How does a small protein grip a surface made largely of polar and charged side chains? The target, an antibiotic biosynthesis monooxygenase from an Acidimicrobiia bacterium, poses this problem with a site where glutamates, arginines and histidines outnumber the few hydrophobic residues. Such groups are comfortable in water, and covering them has a cost.

Target sequence: MSDTNGNEVLSVVAWVRAEPGAEDTVRETLAGFVAPTLKEEGCVDYQLHGVNDDPGLFYFVEYWRSEEDLERHIASPHIRDGSDAVTHLILEHGEMRMTQIA

Starting minibinder, 81 residues: SEVKEIHKKRAKFLKKALKELKKLLKEKDYEGALEVLREALEVFGMAFAYGLVLVKSSEEAEEIIKDRIEHGEKLLKALEQ

Predicted starting complex, target first:
Amino acid sequence: MSDTNGNEVLSVVAWVRAEPGAEDTVRETLAGFVAPTLKEEGCVDYQLHGVNDDPGLFYFVEYWRSEEDLERHIASPHIRDGSDAVTHLILEHGEMRMTQIA
Amino acid sequence: SEVKEIHKKRAKFLKKALKELKKLLKEKDYEGALEVLREALEVFGMAFAYGLVLVKSSEEAEEIIKDRIEHGEKLLKALEQ
């Protein structure tokens, strides 16, 4: 996962909790991010996961060449449009930006 | 309910944030407006990250802030339903 330019690949875990009753709507919107994101320059990998036995909790596992590439992704129209569509349905959210150390 | 309380707290924050954003925009205080957007990011997540990354000039800052005010007003209506 090391970048040959001396920079480590940026690892991200991000999560959201959909309000009860909106789980399918949120899931569908988030799933729609995956294919376009995988095509973005700087995206190493981008995965959406459900949490076992918790149908409203969703985790992204992401790998980016740089923080700049992640920020370009966050600012993209396809992320803005999808997130704007479900903002009112998200009860909790978080992210961690991480560097692989083993 | 817990959901209703979350919506209520967020609507209260958002009303205040929108009022401040409109004032700061009128004053052309784009740095102040970006600070309000950073607070909104903490509350709502990535829906408000868009403007923080792309602001590079006063013309782009104005357009981005106007766009986020428009989204914020739609969001407020949804939270108050």

All structures and outcomes here are computed predictions, untested by experiment. Each design makes one or more swaps in the template, meaning the best binder so far.

## Design 1: H71F

When H71F is introduced into the starting binder, predicted binding improves. In binder helix 3, histidine and phenylalanine both rest against target Asp84, but the less polar ring may be easier to bury. Binder Met46 also gains contact with target Ile79. This design becomes the template.

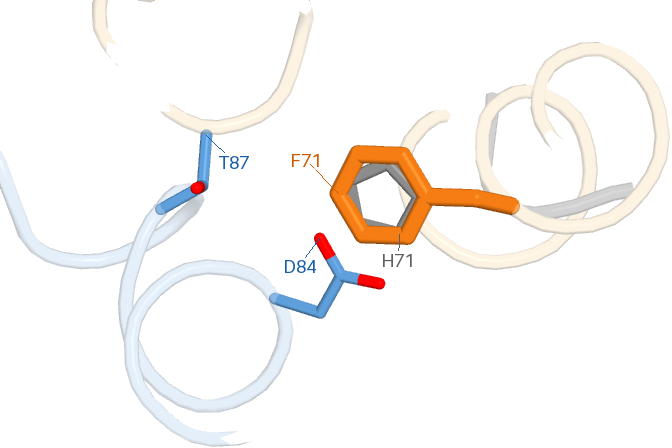
H71F beside target Asp84 and Thr87, with the old side chain gray, the new one orange and target residues blue. Throughout, dashed lines are the polar contacts of just the one model drawn; the discussion ignores those that don't recur across predictions.

## Design 2: R10M/G45T/Y50N/F71R

One would expect R10M/G45T/Y50N/F71R to bind far more weakly than the template. The variant cannot be placed reliably. In the template, Arg10 hydrogen-bonds to the backbone of target Ile90 and Leu91, which a methionine side chain cannot do. Two aromatic rings and a loop glycine also disappear, so no single swap can be blamed.

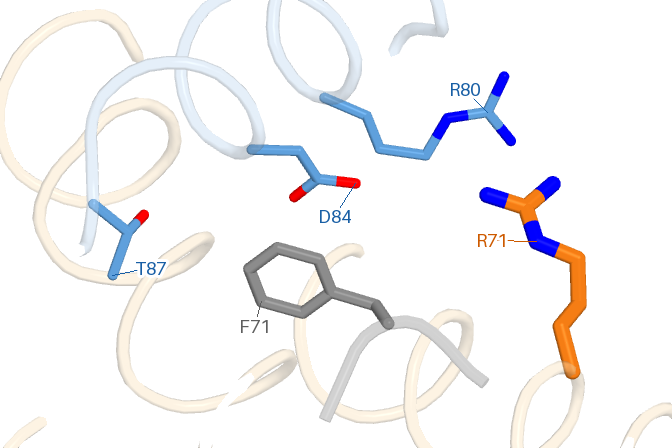
F71R laid onto the template's pose, near target Arg80, Asp84 and Thr87.

## Design 3: L75V

Relative to the template, L75V makes a far poorer predicted binder. Leu75 in binder helix 3 lies against target Thr87 and His88, whereas valine only grazes Thr87. The shorter side chain probably leaves this patch underfilled, and its branching suits a helix less well.

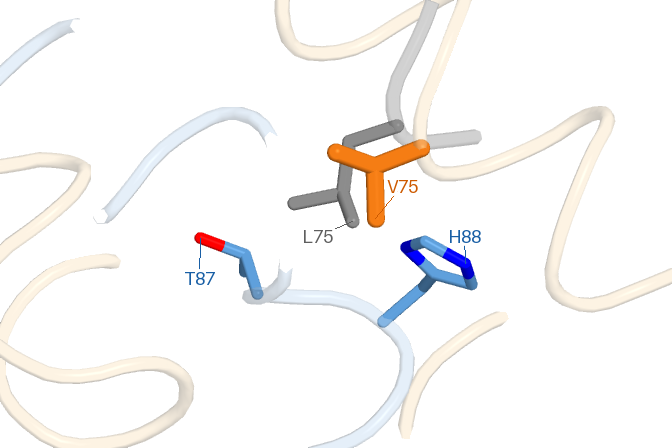
L75V with target Thr87 and His88.

## Design 4: V53K

With V53K in the template, modelled binding holds roughly steady. This binder loop position keeps its contact with target Glu71 and adds a salt bridge to it. The lysine also approaches target Arg97, whose like charge may cancel the benefit. The swap is not kept.

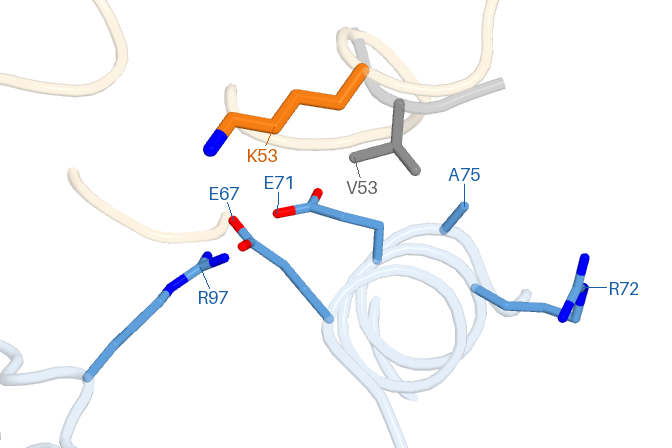
V53K among target Glu67, Glu71 and Arg97.

## Design 5: V43I/L54Q/F71E/L79I

The V43I/L54Q/F71E/L79I variant is expected to bind far more weakly than the template. Binder Glu71 puts a negative charge beside target Asp84, a plausible penalty. But binder Gln54 also loses target Ala75, and binder Ile43 loses a backbone hydrogen bond to target His93, so the causes are entangled.

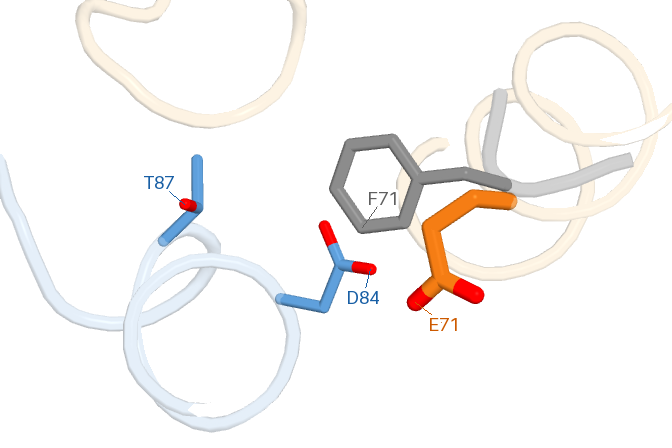
F71E next to target Asp84 and Thr87.

## Design 6: R68Q

R68Q turns the template into a far poorer binder in the prediction. Arg68, in binder helix 3, forms a salt bridge with target Asp84 while lying against target Arg80. With neutral glutamine no dependable pose emerges, suggesting that the bridge outweighs any repulsion between the arginines.

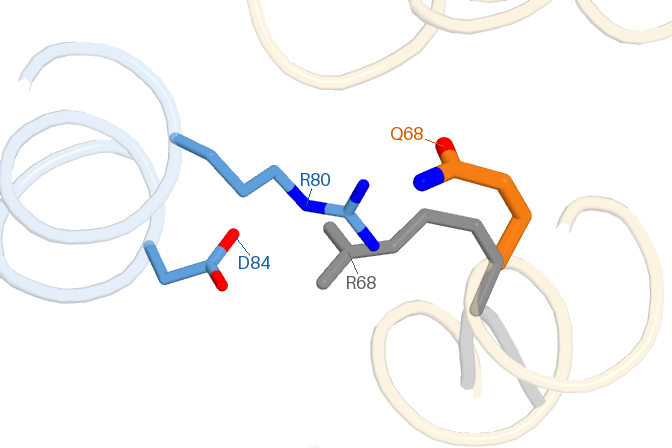
R68Q with target Arg80 and Asp84.

## Design 7: G45L

When G45L enters the template, computed binding declines sharply. Binder Gly45, in the loop after helix 2, only brushes target His93, yet the leucine variant has no reliable placement. The turn may need glycine's backbone freedom, or simply lack room for a side chain.

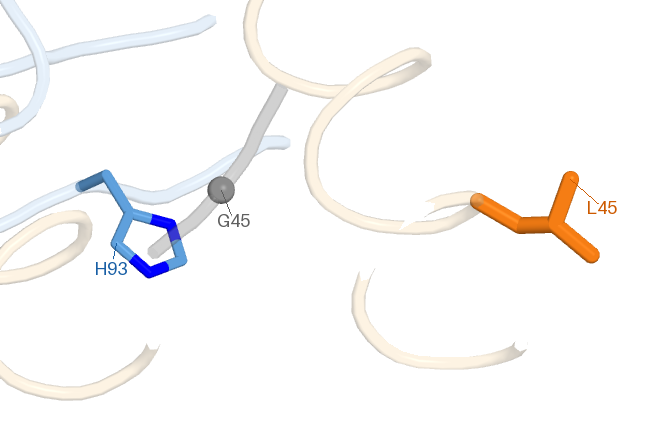
G45L laid onto the template's pose, beside target His93.

## Design 8: V3K

One would expect V3K to bind more weakly than the template. In binder helix 1, Val3 touches target Glu19 and Leu91. Lysine forms a salt bridge with the glutamate but leaves the leucine, and an exposed ion pair may not repay that lost hydrophobic contact.

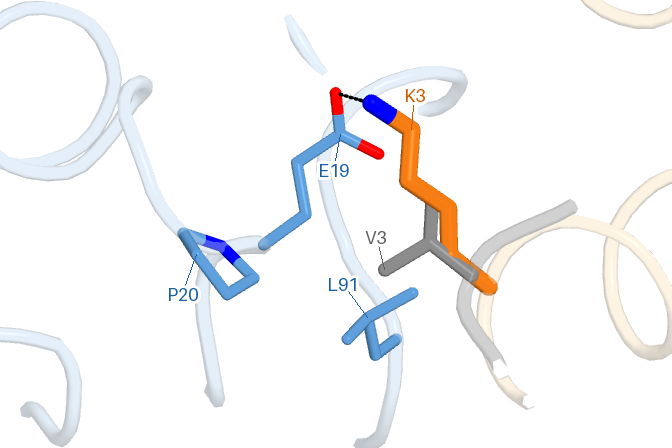
V3K near target Glu19, Pro20 and Leu91.

## Design 9: L54H

Relative to the template, L54H gives a poorer predicted binder. This binder loop residue trades contact with target Ala75 for target Glu68. Although binder Ala49 now reaches target Ile74, the polar ring appears to suit this spot less well than leucine.

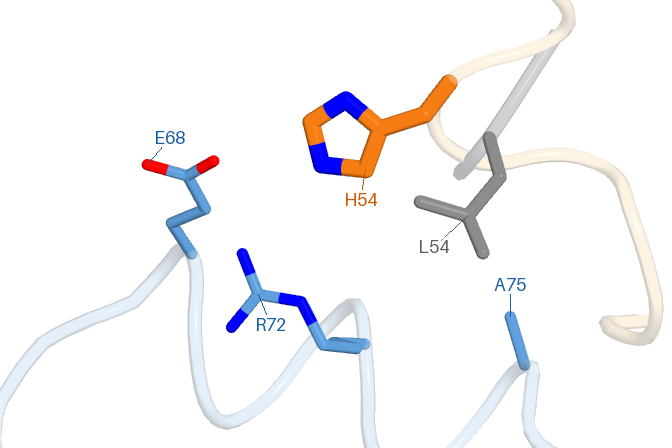
L54H with target Glu68, Arg72 and Ala75.

## Design 10: A78S

On introducing A78S, predicted binding stays about level with the template's. Both small side chains touch target His88 from binder helix 3, and the added hydroxyl seems to contribute little. The template keeps alanine.

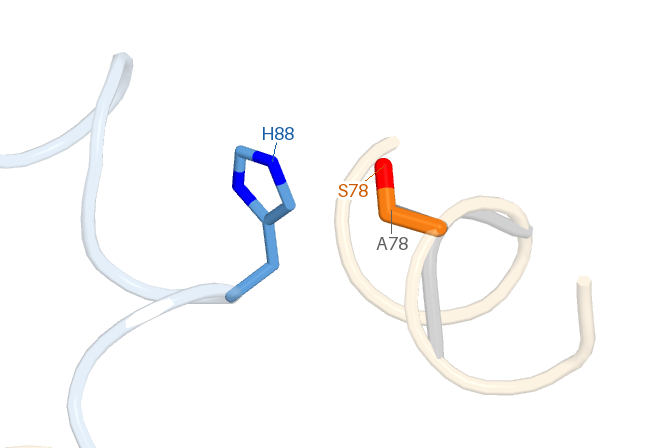
A78S beside target His88.

## Design 11: V53K/G72A/A78K/L79Y

One would expect V53K/G72A/A78K/L79Y to bind more tightly than the template. Binder Lys53 now bridges to both Glu67 and Glu71 of the target. In binder helix 3, the larger Lys78 and Tyr79 keep contact with target His88, while Ala72 has no lasting target contact and may steady the helix. Since V53K alone changes little, the gain probably involves the other swaps. All four join the template.

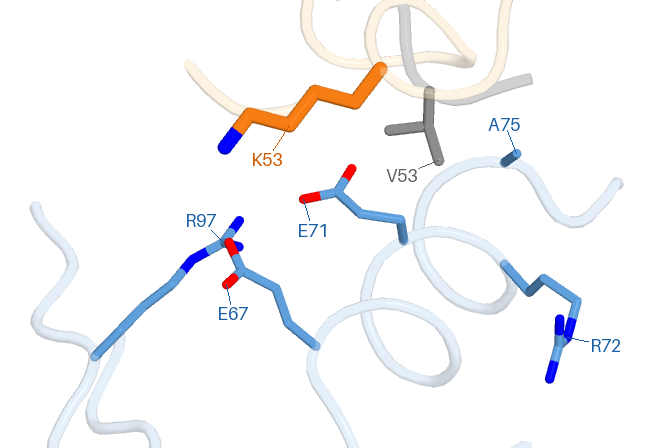
V53K with target Glu67, Glu71 and Arg97.

## Design 12: L41K/E42K/G51K/I64V

Relative to the new template, L41K/E42K/G51K/I64V makes a better predicted binder. Binder Lys51 settles against target Ala75, which glycine scarcely reaches, and binder Asp67 gains a salt bridge with target Arg80. Binder Lys42 preserves a backbone hydrogen bond to target His93, binder Val64 stays off the target, and binder Lys41 nears the like charge of target Arg97. No swap can be credited alone, and all four are carried forward.

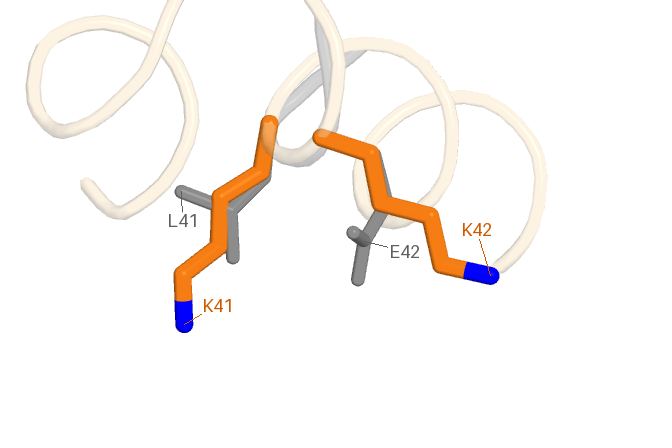
E42K and L41K, with no target residue close enough to draw.

## Design 13: L54F

When L54F is added to the template, modelled binding declines. Leucine now touches target Glu71, and phenylalanine extends this to target Arg72 and Ala75. However, binder Lys42 and Gly45 lose their backbone hydrogen bonds to target His93, as though the bulkier ring shifts the binder.

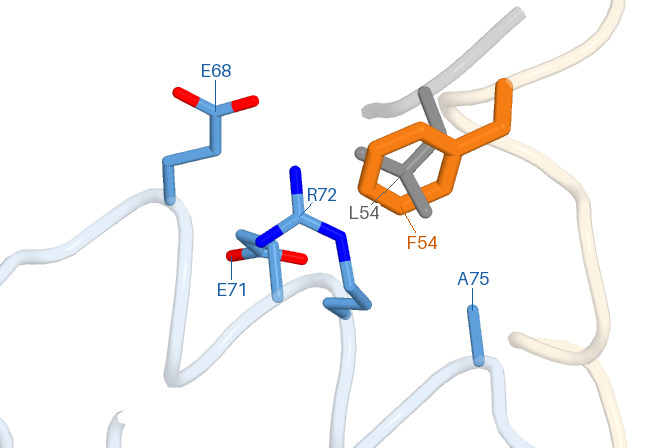
L54F among target Glu68, Glu71, Arg72 and Ala75.

## Design 14: Y50F

The Y50F variant is expected to bind about as tightly as the template. Either ring in the binder loop lies against target Ala75 and Arg80, so the hydroxyl appears dispensable. Tyrosine stays.

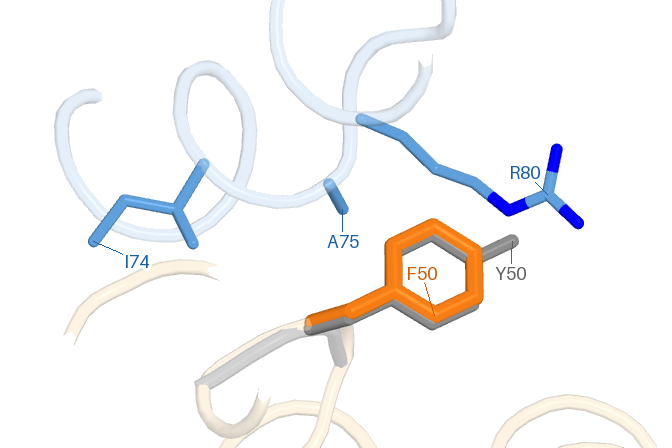
Y50F with target Ile74, Ala75 and Arg80.

## Design 15: K41Q/A47Y/F71I/Y79W

K41Q/A47Y/F71I/Y79W yields a far poorer predicted binder than the template. Binder Tyr47 reaches target Ile90 but lacks alanine's backbone hydrogen bond to target Ser83. Binder positions 44 and 71 leave target Thr87, and binder Lys42 and Val43 lose their backbone bonds to target His93. The tyrosine may wedge the surfaces apart, though its effect is not isolated.

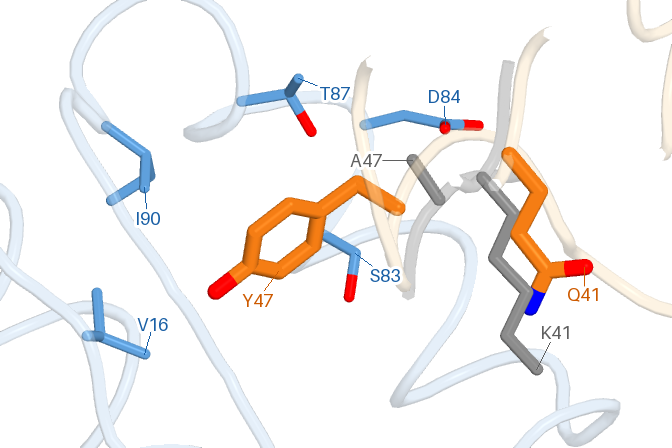
A47Y and K41Q, with target Ser83, Thr87 and Ile90.

## Design 16: V3N/H7R/V43Q/Y50W

With V3N/H7R/V43Q/Y50W in the template, computed binding declines. Binder Arg7 turns a hydrogen bond with target Glu19 into a salt bridge, and binder Trp50 adds a hydrogen bond to the backbone of target Ala75. Binder Asn3, however, hardly reaches target Leu91, a loss that echoes V3K and may contribute.

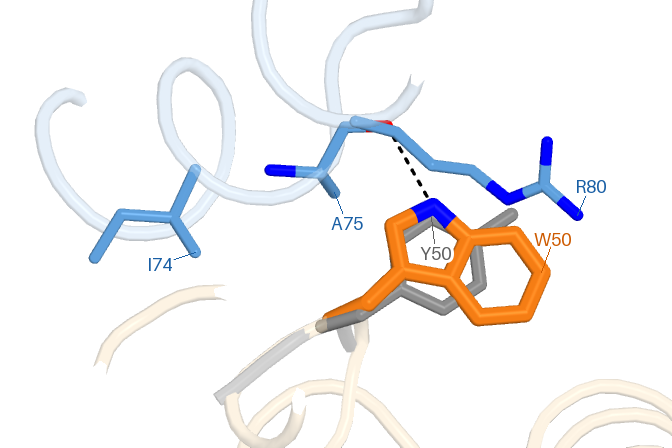
Y50W near target Ile74, Ala75 and Arg80.

## Design 17: Y50D/K53Y/F71V/K78R

One would expect Y50D/K53Y/F71V/K78R to bind far more weakly than the template. The swaps remove the binder's rings at positions 50 and 71, along with the lysine that pairs with target Glu67. No trustworthy pose results, so contacts cannot tell us which loss matters most.

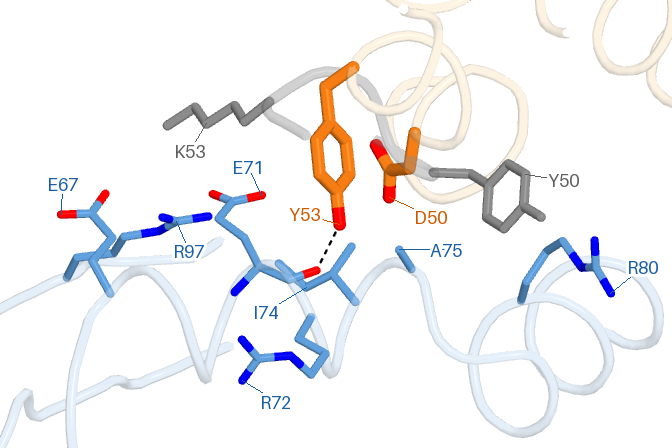
K53Y and Y50D laid onto the template's pose, near target Glu67, Glu71, Ala75 and Arg80.

## What the predictions favor

Design 12 is the best overall, with a confidently modelled interface and far better predicted binding than the start. It carries L41K/E42K/G51K/V53K/I64V/H71F/G72A/A78K/L79Y.

Final sequence: SEVKEIHKKRAKFLKKALKELKKLLKEKDYEGALEVLREAKKVFGMAFAYKLKLVKSSEEAEEVIKDRIEFAEKLLKKYEQ

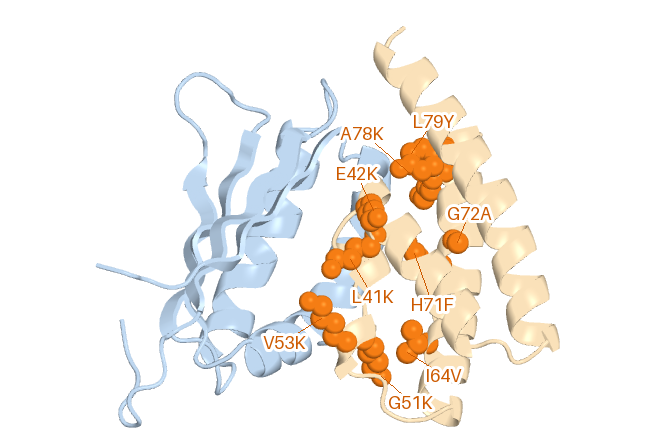
The final complex, with the target pale blue, the binder pale orange and side chains that differ from the start as orange spheres.

In binder helix 3, the predictions favor arginine at 68 to pair with target Asp84, phenylalanine at 71 over target Asp84 and Thr87, and leucine at 75 to reach target Thr87 and His88. Single swaps support all three. In helix 1, they favor hydrophobic Val3 against target Leu91, beside the bonds from binder Arg10 to the target backbone.

In the binder loop, they favor glycine at 45, leucine over either ring tested at 54, and tyrosine or phenylalanine at 50. A small residue at 47 and lysines at 51 and 53 have support only from combined swaps. The backbone of binder residues 42, 43 and 45 hydrogen-bonds to target His93, an arrangement that appears worth preserving.

The predictions argue against shortening binder Leu75, neutralizing binder Arg68, replacing binder Gly45 and, less directly, placing an acid opposite target Asp84. On this polar surface, an extra salt bridge does not by itself improve predicted binding, and the favored designs keep their hydrophobic packing and backbone hydrogen bonds as they add charge pairs.